The target is the FimD/PapC C-terminal domain-containing protein of Escherichia coli: MLNITAANGKSIPFAAEVYQGEVMIGSMGQGGQAFVRGINDSGELIVRWYENNQTIDCKLHYQFPAQPQTLGSTNTLLLNNLTCQVANH

The starting antibody Fv, numbered sequentially along each chain, is: VH: EVQLVESGGGLVQPGGSLRLSCAASGFTGDVLSFHWVRQAPGKGLEWVGWIHAFFGGADYADSVKGRFTISADTSKNTAYLQMNSLRAEDTAVYYCARESILRFYWGQGTLVTVSS VL: DIQMTQSPSSLSASVGDRVTITCRASQDIGYLLAWYQQKPGKAPKLLIYSGDNLASGVPSRFSGSGSGTDFTLTISSLQPEDFATYYCQQHRNRPMTFGQGTKVEIK

A model of the two together, with the target as the first chain:
């Protein structure tokens, strides 16, 4: 699970699409949470949503630590405090 | 391997109705959005409309507004184009498309012929 | 709406010629532009995505360049199988819009 905010502090909308390369690996849930599948140990993600007939992308970089946190007692990996930079068009 | 497969095309009389389907497979995660694009014989490509499960719902080109309805079943990764009050100028090959971050993936199209 | 203007609308060339097709957007689209090849009776085939990236399985004689409003597709050495109509497409804004096409004929 990833906790992501936009660089300006605004919430990223529910159902915004999360991409690793060209592959959609998940989507944003409520409260800036995204459950993703097939994520690498580190890299770049793009988060996409739509406003006023325009496509909006933001980019983030992430790295899981050597001993990553899990979500409660599950095997789901957790990464907090990710900031997504809105890409210029 | 990602695929989009359109079906439901055929011959229909003016004023009639037809429903097209687009089944998506091979994409990672849920497919939340679809586009429809058409090409009349000997003509260029025309965007018909799109649907996103959350953002904006469905929206349409002016040429089809009020006559066409796009819907989706995200549990089946399938989109539908309901075409009502068909006119001769709606005769075209209809493509569905899925927008990824950098590009579009296209189906092979299904032919709709509107004539007497 | 973003209008896409393709030029030329048609051309004739010989095998081995260098062919250049241009596409101009009425507004800045960044690099959210694709090039397609379409042969009669077939679906459009992606050649170039994001302005300058060659799609998988496309011969290296095809290349794209440009950003913002002015984009170019180049075929470095035209082959007989390149007889087709070529389209540009922007996907920054809805409605998605396409150029009207460039028909390439082999002499």
């Amino acid at each position: 699970m990833l906790n992501i905010t936009a660089a300006n502090g605004k919430s990223i909308p529910f159902a915004a699409e999360v991409y690793q390369g060209e592959v959609m690996i998940g989507s944003m849930g409520q409260g800036g949470q995204a459950f993703v599948r097939g994520i690498n140990d580190s890299g770049e993600l793009i988060v996409r949503w739509y406003e006023n007939n325009q496509t909006i992308d933001c980019k983030l970089h992430y790295q899981f630590p050597a001993q990553p946190q899990t979500l409660g007692s599950t095997n789901t990996l957790l990464l907090n405090n990710l900031t997504c930079q809105v890409a210029n068009h | 391997e990602v695929q989009l497969v359109e079906s439901g095309g055929g011959l229909v009389q003016p004023g009639g109705s037809l429903r097209l389907s687009c089944a998506a497979s091979g994409f990672t995660g849920d497919v939340l959005s679809f586009h429809w694009v058409r090409q009349a014989p000997g003509k260029g490509l025309e965007w018909v409309g799109w649907i996103h499960a959350f953002f904006g719902g469905a929206d349409y080109a002016d040429s089809v507004k009020g006559r066409f309805t796009i819907s989706a079943d995200t549990s089946k990764n399938t989109a539908y184009l309901q075409m009502n009050s068909l006119r001769a100028e709606d005769t075209a090959v209809y493509y569905c498309a899925r927008e990824s971050i950098l590009r579009f993936y296209w189906g092979q199209g299904t032919l709709v012929t509107v004539s007497s | 709406d973003i209008q896409m203007t393709q030029s030329p609308s048609s051309l004739s060339a010989s095998v081995g010629d260098r062919v250049t097709i241009t596409c101009r957007a009425s507004q800045d689209i960044g690099y959210l532009l694709a090039w397609y090849q379409q042969k009669p009776g077939k679906a459009p085939k992606l050649l170039i995505y994001s302005g300058d990236n060659l799609a998988s399985g496309v011969p290296s004689r095809f290349s794209g360049s440009g950003s913002g409003t002015d984009f170019t597709l180049t075929i470095s050495s035209l082959q007989p199988e390149d007889f087709a109509t070529y389209y540009c497409q922007q996907h920054r804004n809805r409605p998605m819009t396409f150029g009207q096409g460039t028909k390439v004929e082999i002499k």

All structures and effects on binding described here are computed predictions, not measurements.

The first mutant combines S to Y at VH position 33, I to V at VH position 101 and R to M at VL position 94. It is predicted to bind worse and is dropped. In the starting design, VH I101 lies against target Y19, I46 and R48, while VL R94 hydrogen-bonds to target N53, Q54 and T55. Valine is shorter and methionine lacks arginine's side-chain donors, but without a reliable model of the mutant, neither can be singled out.

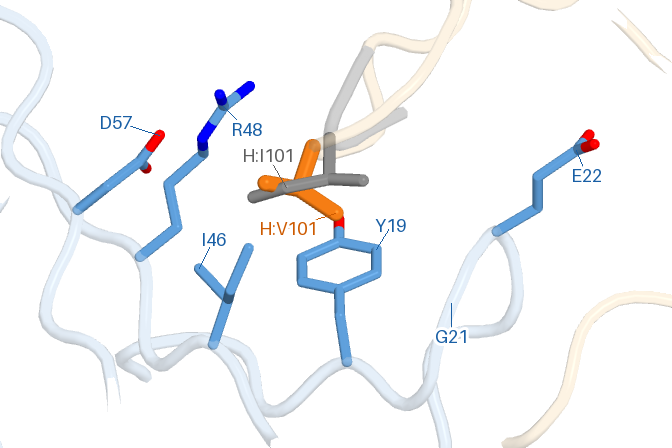
I to V at VH position 101 near target Y19, I46 and R48, with the old side chain gray, the new one orange and target residues blue. Throughout, dashed lines are the polar contacts of just the one model drawn; the text follows the consensus of the predictions, so the two can differ.

Changing L to P at VH position 32, E to V at VH position 99 and L to Y at VL position 32 is computed to be unfavorable, so the starting design remains the current lead. The mutant's placement is uncertain. Valine cannot keep the salt bridge from VH E99 to target R48, a plausible cause of the decline.

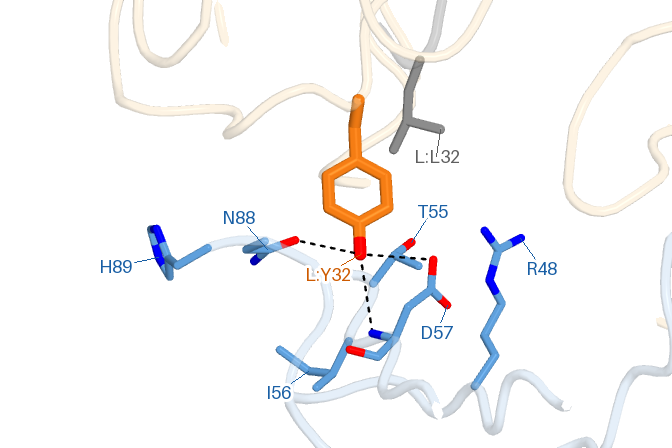
L to Y at VL position 32, with target T55, D57 and N88.

G to L at VL position 30, in CDR-L1, leaves predicted binding about the same and is not kept. Leucine reaches target N88 and H89, where glycine had no steady contact, but touching this polar end of the chain appears to add little.

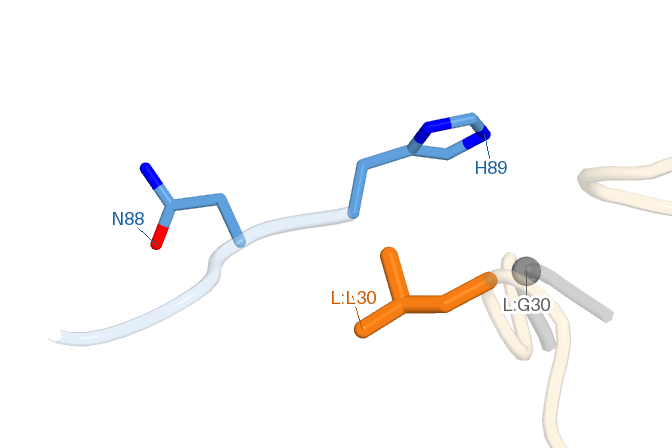
G to L at VL position 30, beside target N88 and H89.

On its own, L to P at VH position 32 is computed to be neutral, and the current lead stands. Leucine rested on target M24, whereas proline only grazes it, along with E17 and Y19. VH F54 and F55 also lose some packing, suggesting that these contacts are dispensable.

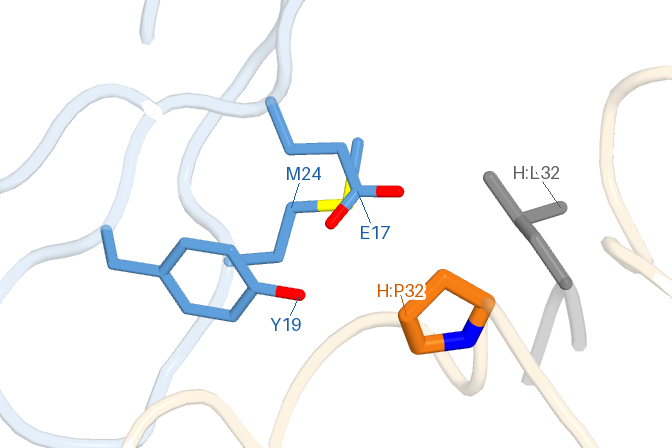
L to P at VH position 32 near target E17, Y19 and M24, with the old binder laid onto the new pose.

With S to N at VH position 100, R to I at VH position 103 and N to P at VL position 93, the Fv is predicted to bind far worse. This mutant docks in no dependable way and is discarded. The backbone of VH S100 bonded to target R48, and VH R103 lay against target E22. Losing a positive charge beside that acid could hurt, as could constraining CDR-L3 with proline.

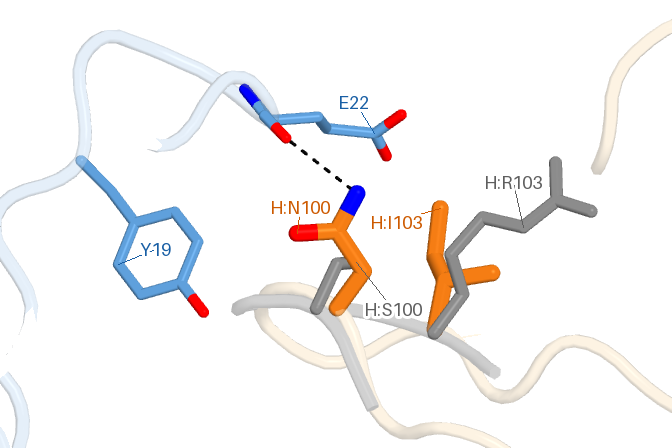
S to N at VH position 100 and R to I at VH position 103, with target Y19 and E22.

Three VH substitutions, T to Q at position 28, G to M at position 29 and S to I at position 100, are together computed to be strongly unfavorable and are set aside. Each enlarges a small residue close to the target, the first two beside its M24. Crowding is possible, though the model is too uncertain to show it.

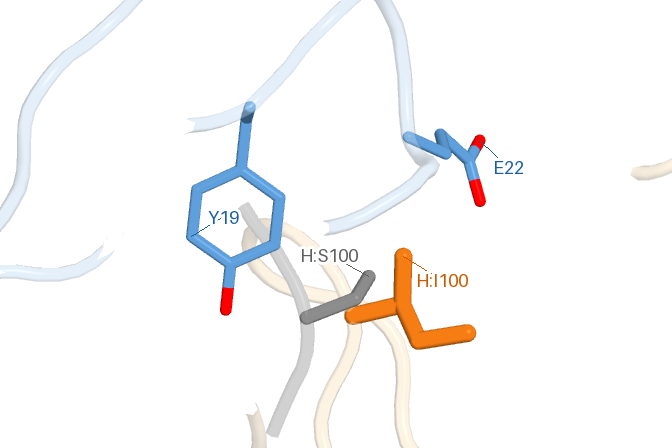
S to I at VH position 100 near target Y19 and E22, with the mutant laid onto the earlier pose.

The next mutant carries D to I at VH position 30, R to D at VH position 98 and R to H at VL position 94. Predicted binding is far worse, leaving the current lead in place. No trustworthy complex emerges, but aspartate would turn the VH R98 salt bridge with target E17 into a meeting of like charges. Histidine is also unlikely to span the hydrogen bonds of VL R94.

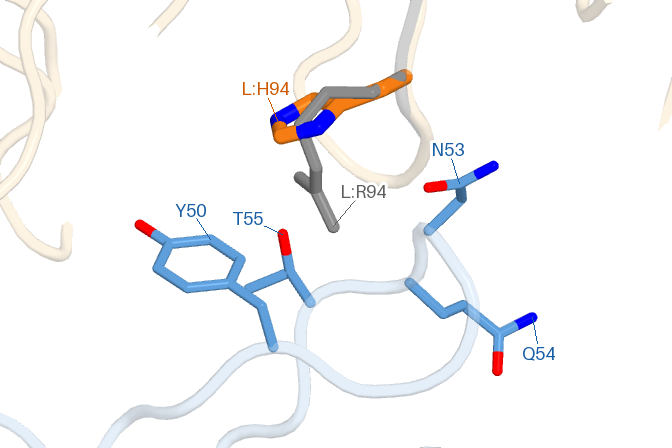
R to H at VL position 94, with target Y50, N53, Q54 and T55.

G to S at VH position 29, F to L at VH position 54 and L to Y at VL position 32 are jointly computed to be favorable, and this mutant becomes the current lead. VL Y32 packs against target D57 and hydrogen-bonds to it, where leucine made no lasting contact. VH L54 keeps target A15 but gives up F14, and VH S29 only brushes target M24. The tyrosine is the likeliest contributor, although it is not tested alone.

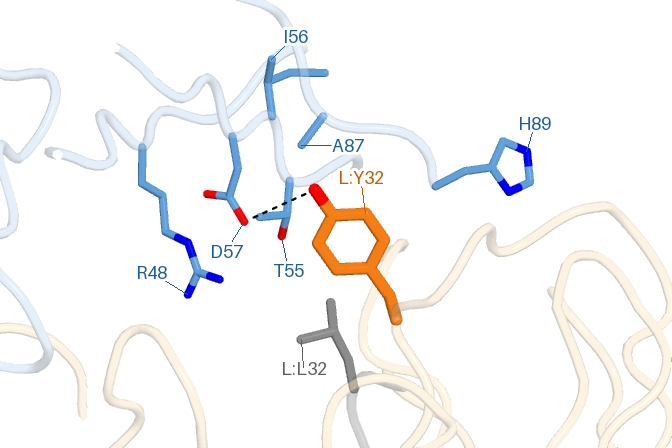
L to Y at VL position 32, with target R48, T55 and D57.

Adding S to T at VH position 100, L to Y at VH position 102 and G to L at VL position 30 gives a mutant predicted to bind better. All three are carried forward. VH T100 keeps serine's hydrogen bond to target E22, adds packing there and bonds through its backbone to target R48. VH Y102 spreads from target E22 onto G21 and I46. VL L30 touches target N88, but its earlier neutrality suggests that the gain comes from CDR-H3.

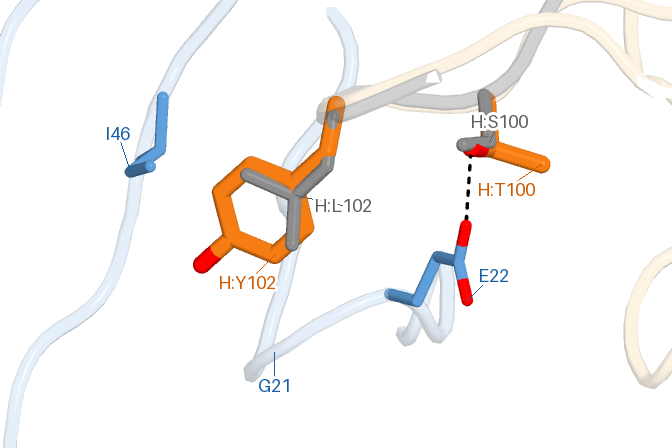
S to T at VH position 100 and L to Y at VH position 102, with target G21, E22 and I46.

In VL, Y to L at position 31 with R to S at both positions 92 and 94 is computed to be highly unfavorable and is rejected. VL Y31 touched target A87, and the arginines held target N53 to T55 through backbone and side-chain hydrogen bonds. Serine could keep the backbone bonds in principle, so the lack of a settled complex hints that the long side chains matter.

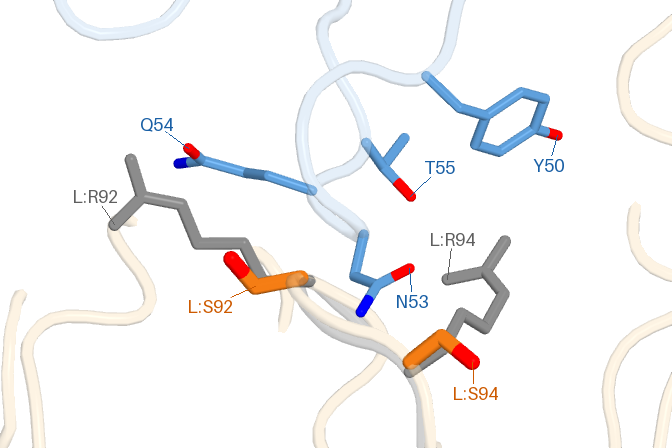
R to S at VL positions 92 and 94, with target Y50, N53, Q54 and T55.

A mutant with I to R at VH position 101, R to Q at VL position 92 and N to S at VL position 93 is predicted to bind worse and is not adopted. VH R101 gains a salt bridge to target E44 but stops packing against R48 and E22. Both VL positions lose their hydrogen bonds and packing with target Q54. The new charge pair evidently does not offset these losses.

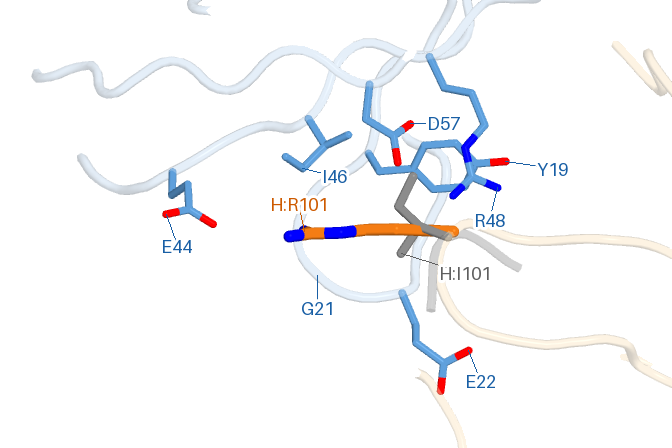
I to R at VH position 101, with target Y19, E44, I46 and R48.

The single substitution F to D at VH position 55, in CDR-H2, is computed to be favorable and joins the current lead. Aspartate hardly reaches target A15, on which phenylalanine rested. However, VH H52 now meets A15, and VH L54 meets target E17 and S27. Removing the ring may let the loop settle differently.

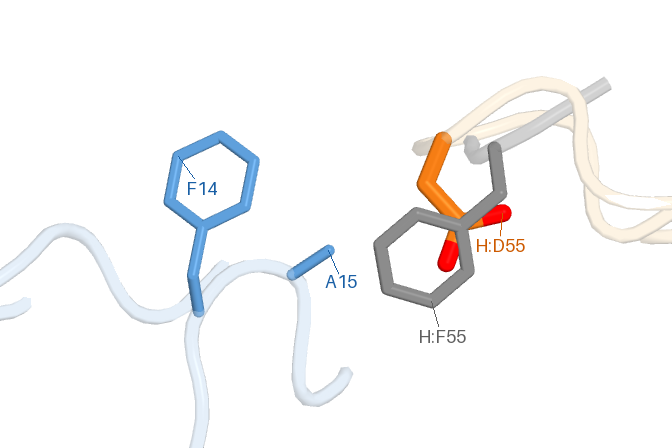
F to D at VH position 55, beside target F14 and A15.

V to P at VH position 31, L to P at VH position 32 and A to Q at VL position 55 yield a mutant predicted to bind better, which takes over as the current lead. VH P31 has less contact with target M24 than valine did, and VH P32 trades target Y19 for E17 while keeping M24. VH S29 now packs against M24 and hydrogen-bonds to its backbone, although VH L54 loses its recent contacts. The prolines may shape CDR-H1 to fit, since VL position 55 stays clear of the target.

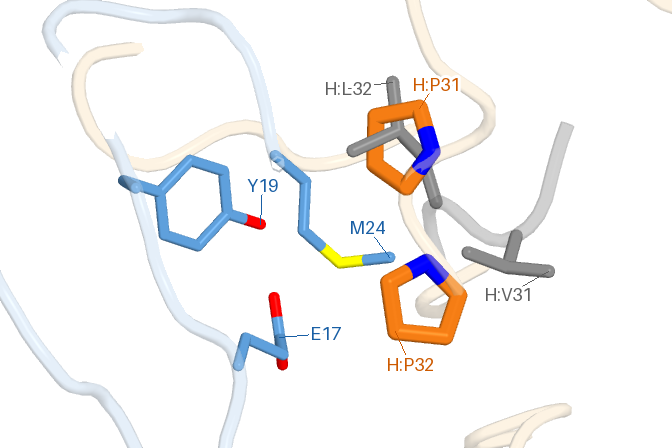
V to P at VH position 31 and L to P at VH position 32, with target E17, Y19 and M24.

Substituting P to W at position 32, E to Y at position 99 and I to E at position 101, all in VH, is computed to be very unfavorable. The current lead is retained. The mutant cannot be placed with confidence, but it removes the salt bridge to target R48, puts a charge where isoleucine covered target Y19 and I46, and adds bulk beside target M24.

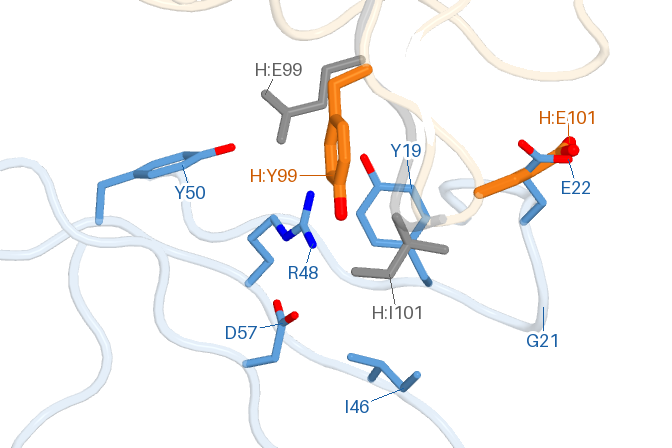
E to Y at VH position 99 and I to E at VH position 101 near target Y19, I46 and R48, with the mutant laid onto the earlier pose.

Predicted binding is essentially unchanged by T to P at VH position 28, I to L at VH position 101 and H to Y at VL position 91, and none is kept. VH L101 still covers target Y19 and I46, and VL Y91 preserves a backbone bond to target T55. Weaker contact at target V23 and the loss of VH Y105's hold on target E22 seem tolerable.

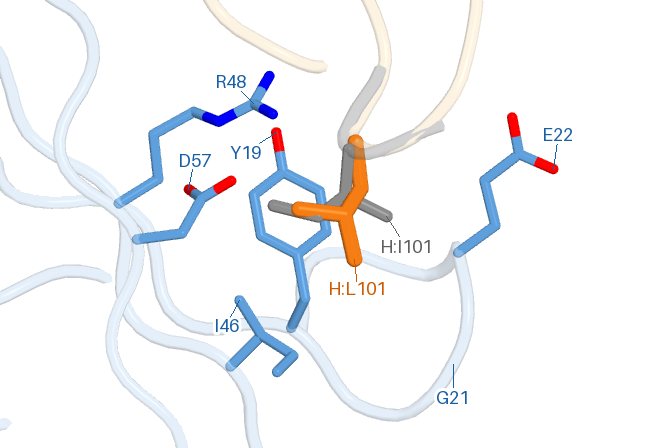
I to L at VH position 101, with target Y19, I46 and R48.

P to Q at VH position 31, Y to S at VH position 102 and N to S at VL position 93 are together computed to be neutral, so the current lead stays. VH Q31 gains packing on target Y19, and VH S102 replaces ring contacts with a hydrogen bond to target E22. These gains may balance the losses of VH T100 at target E22 and VL position 93 at target Q54.

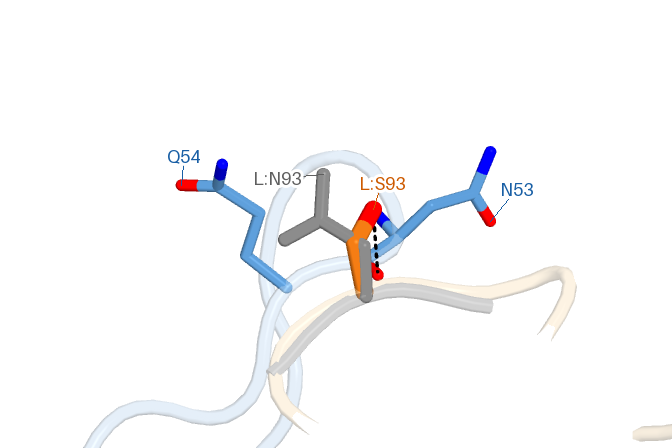
N to S at VL position 93, beside target N53 and Q54.

The best design, with a confidently modelled interface, is predicted to bind far better than the starting Fv: VH: EVQLVESGGGLVQPGGSLRLSCAASGFTSDPPSFHWVRQAPGKGLEWVGWIHALDGGADYADSVKGRFTISADTSKNTAYLQMNSLRAEDTAVYYCARETIYRFYWGQGTLVTVSS VL: DIQMTQSPSSLSASVGDRVTITCRASQDILYYLAWYQQKPGKAPKLLIYSGDNLQSGVPSRFSGSGSGTDFTLTISSLQPEDFATYYCQQHRNRPMTFGQGTKVEIK

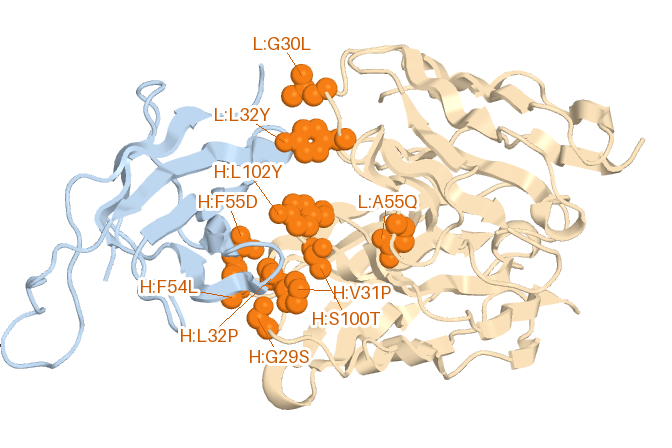
The final complex, with the target pale blue, the binder pale orange and side chains that differ from the start as orange spheres.

For this target, the predictions favor a CDR-H3 with an acid at VH position 99 facing target R48 and an aliphatic isoleucine or leucine at VH position 101 over target Y19 and I46. Target E22 suits polar partners, such as VH T100, R103 and Y105. In VL, they favor R92 and R94 along target N53 to T55, and Y32 reaching target D57. They also favor aspartate over phenylalanine at VH position 55, and serine at VH position 29 with a proline-containing CDR-H1 against target M24.

The substitutions to avoid, judged only from combined mutants, are those that remove the charge of VH E99, reverse that of VH R98, put a charge at VH position 101 or replace the CDR-L3 arginines. Extra contact alone, as at target N88 and H89, brings no predicted gain.